Engineer: The target is a surface antigen domain-containing protein from Burkholderiaceae, possibly just one domain of it, and the binder is an antibody Fv.

Target: MHIRSSSYGRLGRLGRRQLQLAVCSVFLSYAAGSYAANLGFLMNTPISYMKQRDLQQLNRAARMALDSKQDGEALDWNNDGTGNSVHVEGTITPLNTRKDGDRSCRTLAIVAKAKGQTQTWAPTACKDDAPDSKWQLLKQ

Starting heavy (HC) and light (LC) chains: VH: EVQLVESGGVLVKPGGSLKLSCAASGFTFDDHFMSWVRQTPEKRLEWVATIGDFLSNLYYTDDVKGRFTVSRDNARNNLFLQMSHLRSEDTGIYYCSRTGDDGSFDFWGRGTTLTVSS VL: DIQMTQSPTSLSVSVGETVTITCRISENINNYLAWYQQKEGKSPQLLVYAASNLADGVPSRFSGSGSGTQYSLKINSLQSEDFGNYYCQHNKQYPLTFGGGTKVEIK

A model of the two together, with the target as the first chain:
Amino acid sequence: MHIRSSSYGRLGRLGRRQLQLAVCSVFLSYAAGSYAANLGFLMNTPISYMKQRDLQQLNRAARMALDSKQDGEALDWNNDGTGNSVHVEGTITPLNTRKDGDRSCRTLAIVAKAKGQTQTWAPTACKDDAPDSKWQLLKQ
Amino acid sequence: EVQLVESGGVLVKPGGSLKLSCAASGFTFDDHFMSWVRQTPEKRLEWVATIGDFLSNLYYTDDVKGRFTVSRDNARNNLFLQMSHLRSEDTGIYYCSRTGDDGSFDFWGRGTTLTVSS
Amino acid sequence: DIQMTQSPTSLSVSVGETVTITCRISENINNYLAWYQQKEGKSPQLLVYAASNLADGVPSRFSGSGSGTQYSLKINSLQSEDFGNYYCQHNKQYPLTFGGGTKVEIK
């Protein structure tokens, strides 16, 4: 299991203040949307090669990991069968399962590999205790 | 049967804000990517935004980045488009669309009309 | 951005004629192309996906063809309900873009 740690937060106490001055609450959605679109200019990353069918296959694997894997237990995934000529593969590992009020939350460590590059990220998903509830990501 | 019903389109002054909604039914909403597509008064179609079914897969056309935010509520089968800093060029009919497994827009709502005018 | 050039811009035709609409693309899109029909006052509807597959309920007089950077939509023996606007669209990569549209109208 490989979780990328960001050390920039420790280096930039003034950087954290500048980030706060960027009015994060108003532009969080903008930043997330711009972030997803701006990461599109990183054209040689594993995610940049993925099309909708690839992303749907990744999302199904993520839901399977949330439902069936223990914390620290990786689920292997790949984009076989999607018709994409670029092979993408990786792992999804649930972490940090916890209760948050009336819901259960888990962090997913997601690894994607393509063309000799590796990309990692770690979203958090939560599910209410209700019988028909579904996993949903915390704020985007 | 698949149904997509958009609402919230009105007349807004330039610089204004507005939130569009789309109510979905007749399919498993949280299994599908959802998109907003707009049609200009000149009848051109322009893709606006796409949101993935689960992992925060957010995509925007360049001219709306920083101004528009797409979101979804999978528990209530709703898609949203929060718009700010509206310009006259944002005028048009806004369609909610479902993205099929092949990446095409296989179902479209009836549209809601946004007019941005002083 | 992938540029899409749709031709012709408009057609004036009679019922029973065969119509061909062409979409030229600035790069190879590997058949990630769809065609849409929009009748007057209605929302767009999917006709063709993945360049050549008819969507459910689309009459067999419609066909999609092409590869690489050039694709076509053909309407054999055009019917009165086929008048309207037609759009090509690629879904190869973001951003997604549409052709400029083709108006097919009664002669």

Where does the antibody sit?

Analyst: Mainly along the target helix running from Q52 to L66, reaching nearby K51, I110 and the loop from K134 to L137. Numbering is sequential along each chain, not an antibody scheme. All structures and binding effects here are predictions rather than measurements.

Engineer: What happens with HC D53→Y, N57→T, Y59→T and G103→N?

Analyst: HC D53 and N57 hydrogen-bond to target N59, HC Y59 rests on target L55, and HC G103 grazes target Q52. The variant is a poorer predicted binder. Its placement is uncertain, so lost bonding to N59 is only a possible cause.

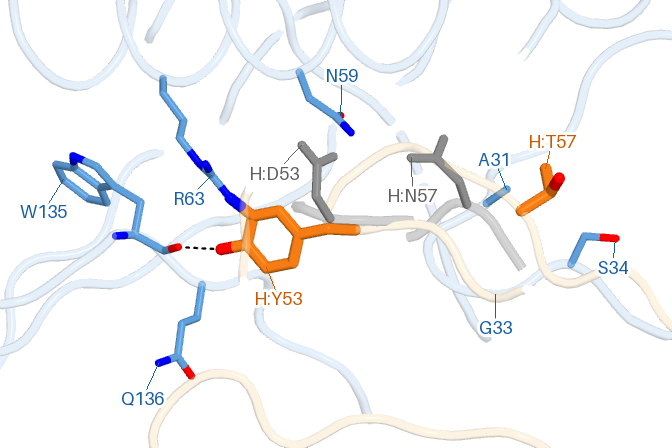
HC D53→Y and N57→T near target N59 and R63, with old side chains gray, new ones orange and target residues blue. Here and below, any dashes link polar atoms that lie close in one sampled model; the text counts only contacts that most of the models share.

Engineer: And HC D31→E, L55→W, S56→H and N57→P?

Analyst: HC L55 nestles among target L58, N59, A62, I110 and L137, beside N57's hydrogen bond. HC D31 brushes target Q56 and R63, and HC S56 brushes target L137. Predicted affinity falls, with no reliable pose. Tryptophan may crowd that patch, and proline cannot donate a hydrogen bond.

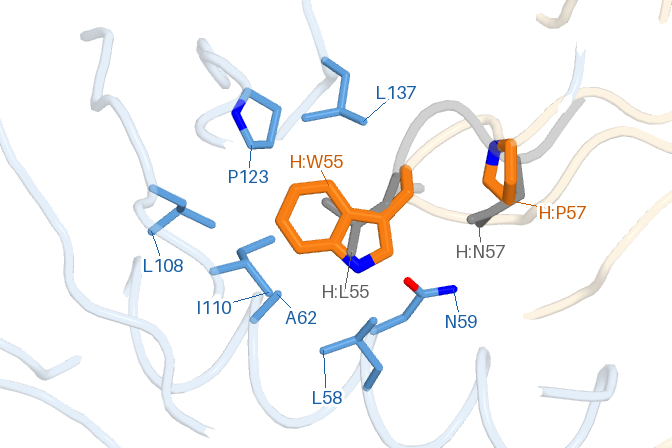
HC L55→W and N57→P with target L58, N59, A62, I110 and L137.

Engineer: What about just HC S56→I and N57→R?

Analyst: These replace the faint touch on target L137 and the bond to target N59. The variant scores below the start, and the model cannot place it reliably. Arginine may be a poor substitute for a neutral amide here.

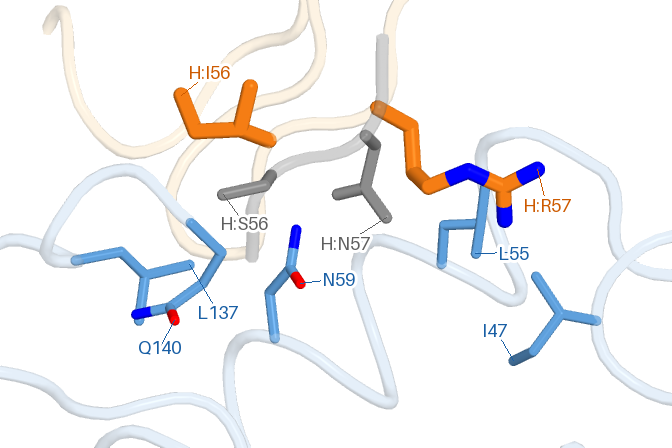
HC N57→R and S56→I with target L55, N59 and L137.

Engineer: How about HC T28→D with LC K92→Y and L96→W?

Analyst: LC K92 skims target K51, while the other two make no lasting contact. Predicted affinity rises sharply, making this the incumbent, the design that later variants build on. In a shifted pose, LC Y92 lies against K51 and makes a backbone hydrogen bond with it. LC W96 grazes target Q52, and HC D28 grazes target K134. Exchanging a positive charge beside K51 for a ring plausibly helps, though no mutation is isolated.

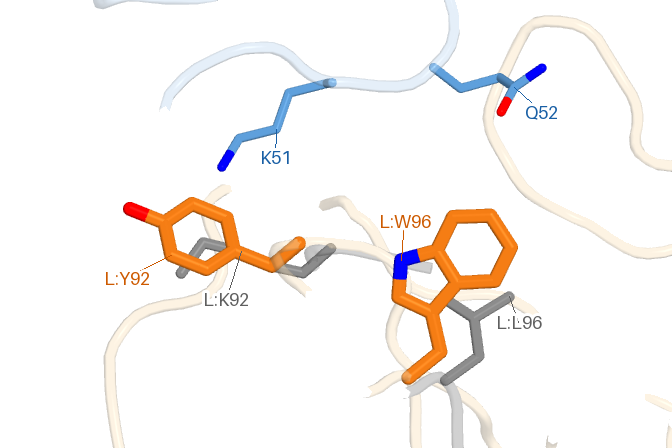
LC K92→Y and L96→W with target K51 and Q52.

Engineer: What do HC L55→V and Y59→V do alongside LC Y32→G and Y92→R?

Analyst: HC L55 fills its hydrophobic patch, HC Y59 covers target L55, and both LC tyrosines lean on target K51. The variant ranks far worse. The pose moves, and HC V55 still reaches the patch, but V59 leaves target L55, both replacements let go of K51, and HC N57 loses its bond. Stripping away aromatic surface probably costs much of the fit.

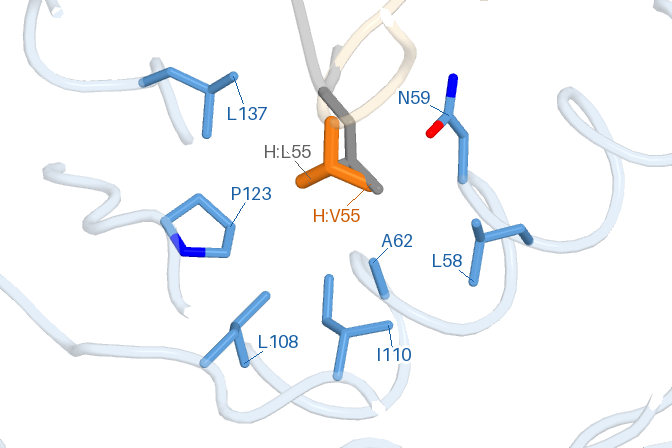
HC L55→V with target L58, N59, A62, I110 and L137.

Engineer: What about HC D30→E, F54→D and T99→I?

Analyst: HC D30 forms a salt bridge with target K134, and HC T99 just reaches target Q52. HC F54 lies against target N59, A62, R63, L66 and W135 through L137. The combination is computed to be strongly unfavorable, without a trustworthy pose. Burying a charge in that largely nonpolar pocket is a likely penalty.

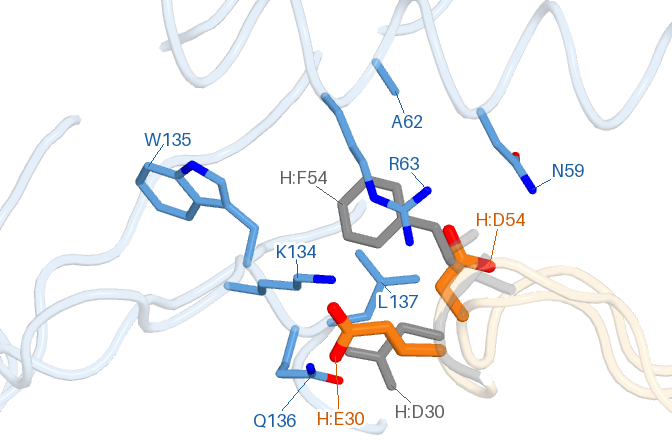
HC F54→D and D30→E laid onto the incumbent's pose, with target A62, R63, K134 and L137.

Engineer: And HC D53→P with LC Y94→F?

Analyst: HC D53 bonds to target N59 and R63, and LC Y94 rests on target F41. Predicted affinity is essentially unchanged, so the incumbent stays. The pose shifts, HC P53 settles against N59, and LC F94 loses contact. HC D31 gains a backbone hydrogen bond to target Q56 and a salt bridge with target R60, which may offset the losses.

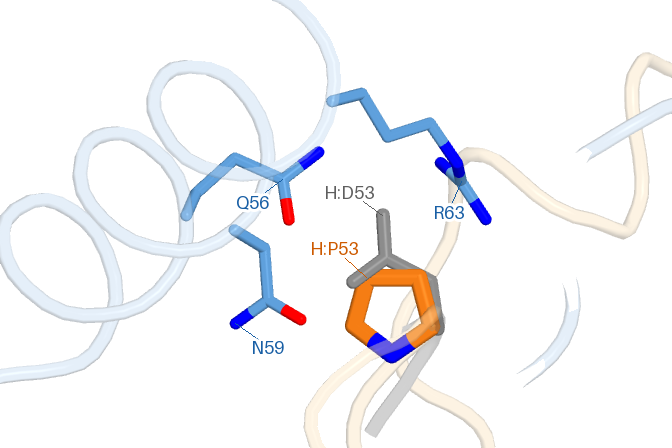
HC D53→P with target Q56, N59 and R63.

Engineer: How does HC G100→Y with LC Y94→V fare?

Analyst: HC G100 lightly touches target Q52 and Q56, and LC Y94 is still on target F41. It scores far below the incumbent. HC Y100 only grazes Q52, LC V94 loses contact, and in the altered pose HC D101 loses its backbone bond to target R53. Phenylalanine also lost contact at LC 94 without an overall penalty, so either the ring matters indirectly or Y100 disturbs its loop.

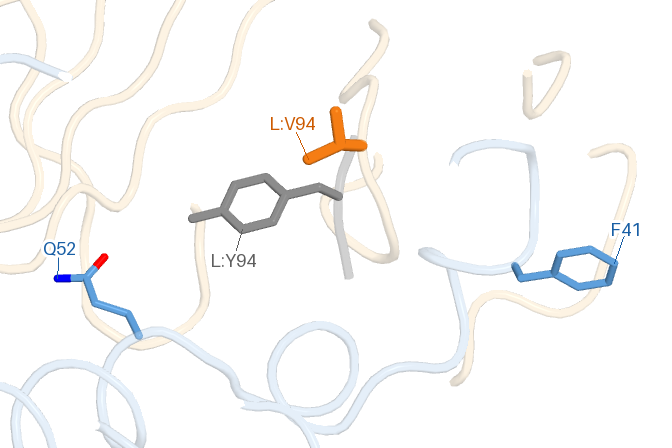
LC Y94→V with target F41 and Q52.

Engineer: What about HC D53→P, N57→Q and G100→T with LC Q93→K?

Analyst: HC D53 holds target N59 and R63, HC N57 bonds to N59, HC G100 skims target Q52 and Q56, and LC Q93 has no steady partner. This is a better predicted binder and becomes the incumbent. HC Q57 keeps the N59 bond while reaching target L55, as a longer amide can. HC P53 sits on N59, and HC D31 again gains Q56 and R60. HC T100 and LC K93 make only glancing contacts. Since proline appeared in an unchanged variant, it may need these companions.

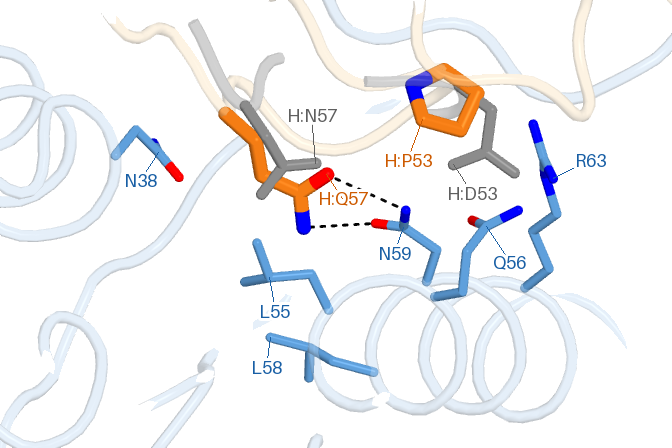
HC D53→P and N57→Q with target L55, Q56, N59 and R63.

Engineer: And HC F54→E and D101→E with LC Y32→F and Y94→I?

Analyst: HC F54 occupies its pocket, and HC D101 lies against target R53 and Q56. LC Y32 contacts target K51, while LC Y94 now hydrogen-bonds to target Q52. Predicted affinity falls steeply, and no dependable pose emerges. An acid in the pocket is again suspect, and isoleucine cannot reproduce tyrosine's bond.

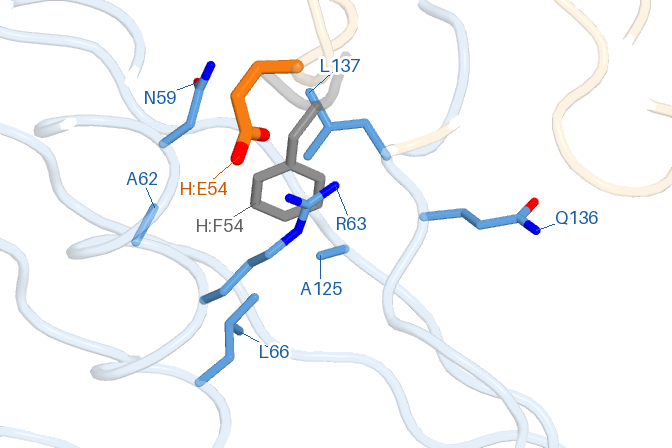
HC F54→E laid onto the incumbent's pose, with target A62, R63, L66 and L137.

Engineer: What comes of HC D28→N, F54→Q, L55→S and G103→P?

Analyst: HC D28 now forms a salt bridge with target K134, HC F54 and L55 cover the nonpolar surface around target A62, and HC G103 brushes target Q52. The variant is a much poorer predicted binder. Its pose is unresolved, but polar side chains would presumably cover that surface badly, even uncharged ones.

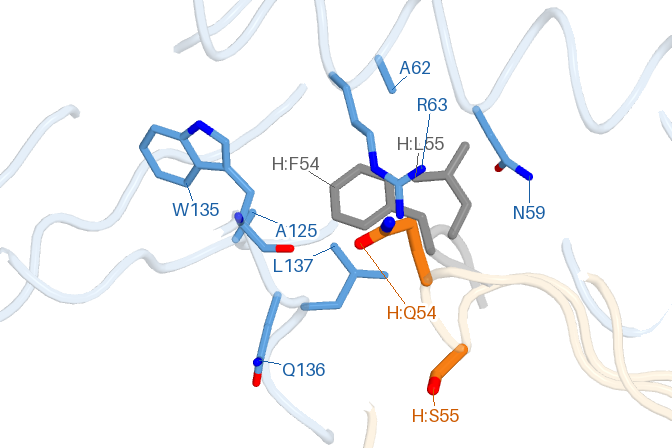
HC F54→Q and L55→S laid onto the incumbent's pose, with target N59, A62, R63 and L137.

Engineer: How about HC D28→T and P53→D with LC N53→K and Y92→K?

Analyst: HC D28 pairs with target K134, HC P53 rests on target N59, LC Y92 lies along target K51, and LC N53 has no steady contact. It ranks much worse. HC D53 regains its N59 bond, but the D28 salt bridge disappears and HC D31 loses target Q56 and R60. LC K92 keeps only the backbone bond, and LC K53 stays unengaged. These three reversions to starting residues seem to undo earlier gains.

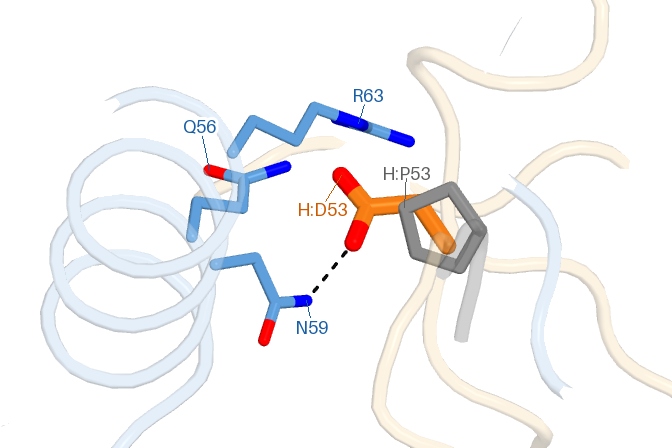
HC P53→D with target Q56, N59 and R63.

Engineer: What about LC Y94→L and W96→S?

Analyst: LC Y94 hydrogen-bonds to target Q52, and LC W96 presses against it. The pair is computed to be highly unfavorable. Neither replacement holds the target, and LC Y32 and Y92 stop packing against target K51. The rings may therefore support the whole light-chain contact.

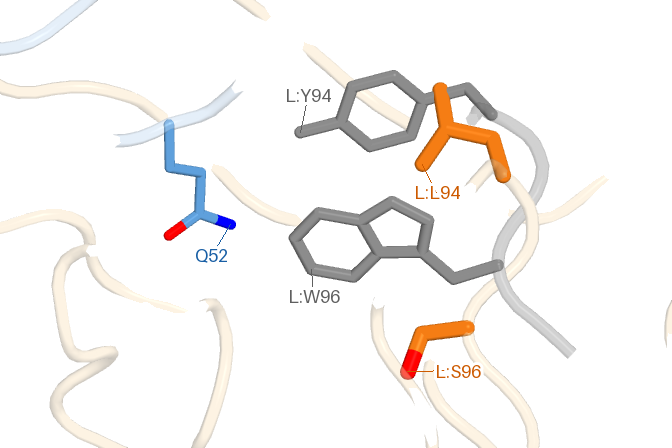
LC Y94→L and W96→S with target Q52.

Engineer: And HC F54→I with D102→W?

Analyst: HC F54 spans the pocket from target A62 to L137, while HC D102 only skims target Q52 and R53. The variant scores above the incumbent and replaces it. The pose shifts: HC I54 touches target R63 and makes a backbone hydrogen bond with target N59, and HC W102 lies against R53. HC D30 gains a salt bridge with R63, while the bridges to target K134 vanish. Tryptophan's broad face suits arginine and may outweigh the reduced pocket contact, but the two mutations are not separated.

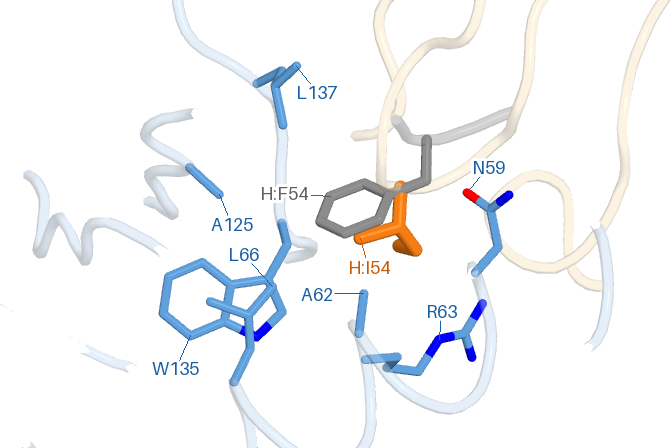
HC F54→I with target N59, A62, R63 and L66.

Engineer: Which design is best overall?

Analyst: That one, which ranks far better than the start and has a confidently predicted interface. It carries HC T28→D, D53→P, F54→I, N57→Q, G100→T and D102→W, plus LC K92→Y, Q93→K and L96→W.

Final sequences: VH: EVQLVESGGVLVKPGGSLKLSCAASGFDFDDHFMSWVRQTPEKRLEWVATIGPILSQLYYTDDVKGRFTVSRDNARNNLFLQMSHLRSEDTGIYYCSRTTDWGSFDFWGRGTTLTVSS VL: DIQMTQSPTSLSVSVGETVTITCRISENINNYLAWYQQKEGKSPQLLVYAASNLADGVPSRFSGSGSGTQYSLKINSLQSEDFGNYYCQHNYKYPWTFGGGTKVEIK

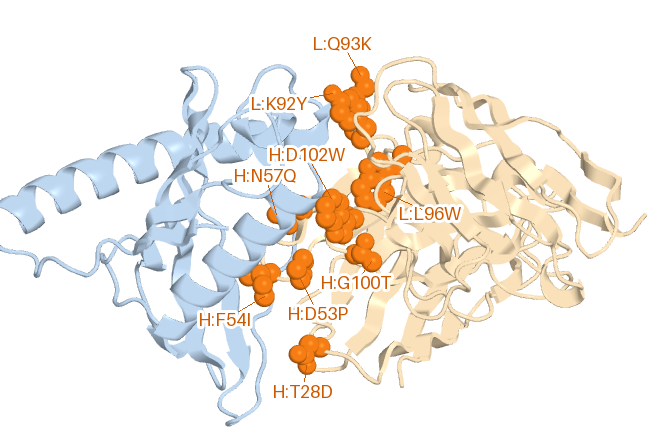
The final complex, with the target pale blue, the binder pale orange and side chains that differ from the start as orange spheres.

Engineer: So what does this target want?

Analyst: The predictions favor aromatic rings around target K51, Q52 and R53, supplied by LC Y32, Y92 and W96 and HC W102, with a ring kept at LC 94. Along the helix, they favor HC F33 and Y59 over target L55, and proline at HC 53 with an amide at HC 57 against target N59. HC 54 appears to need a hydrophobic side chain, and leucine at HC 55 suits target L58, A62 and I110. Acidic HC D30, D31 and D101 complement target R60 and R63.

The predictions disfavor polar or charged residues at HC 54, a positive charge at LC 92, and loss of the light-chain rings. All of this comes from combined mutations, so each single-position preference remains an inference.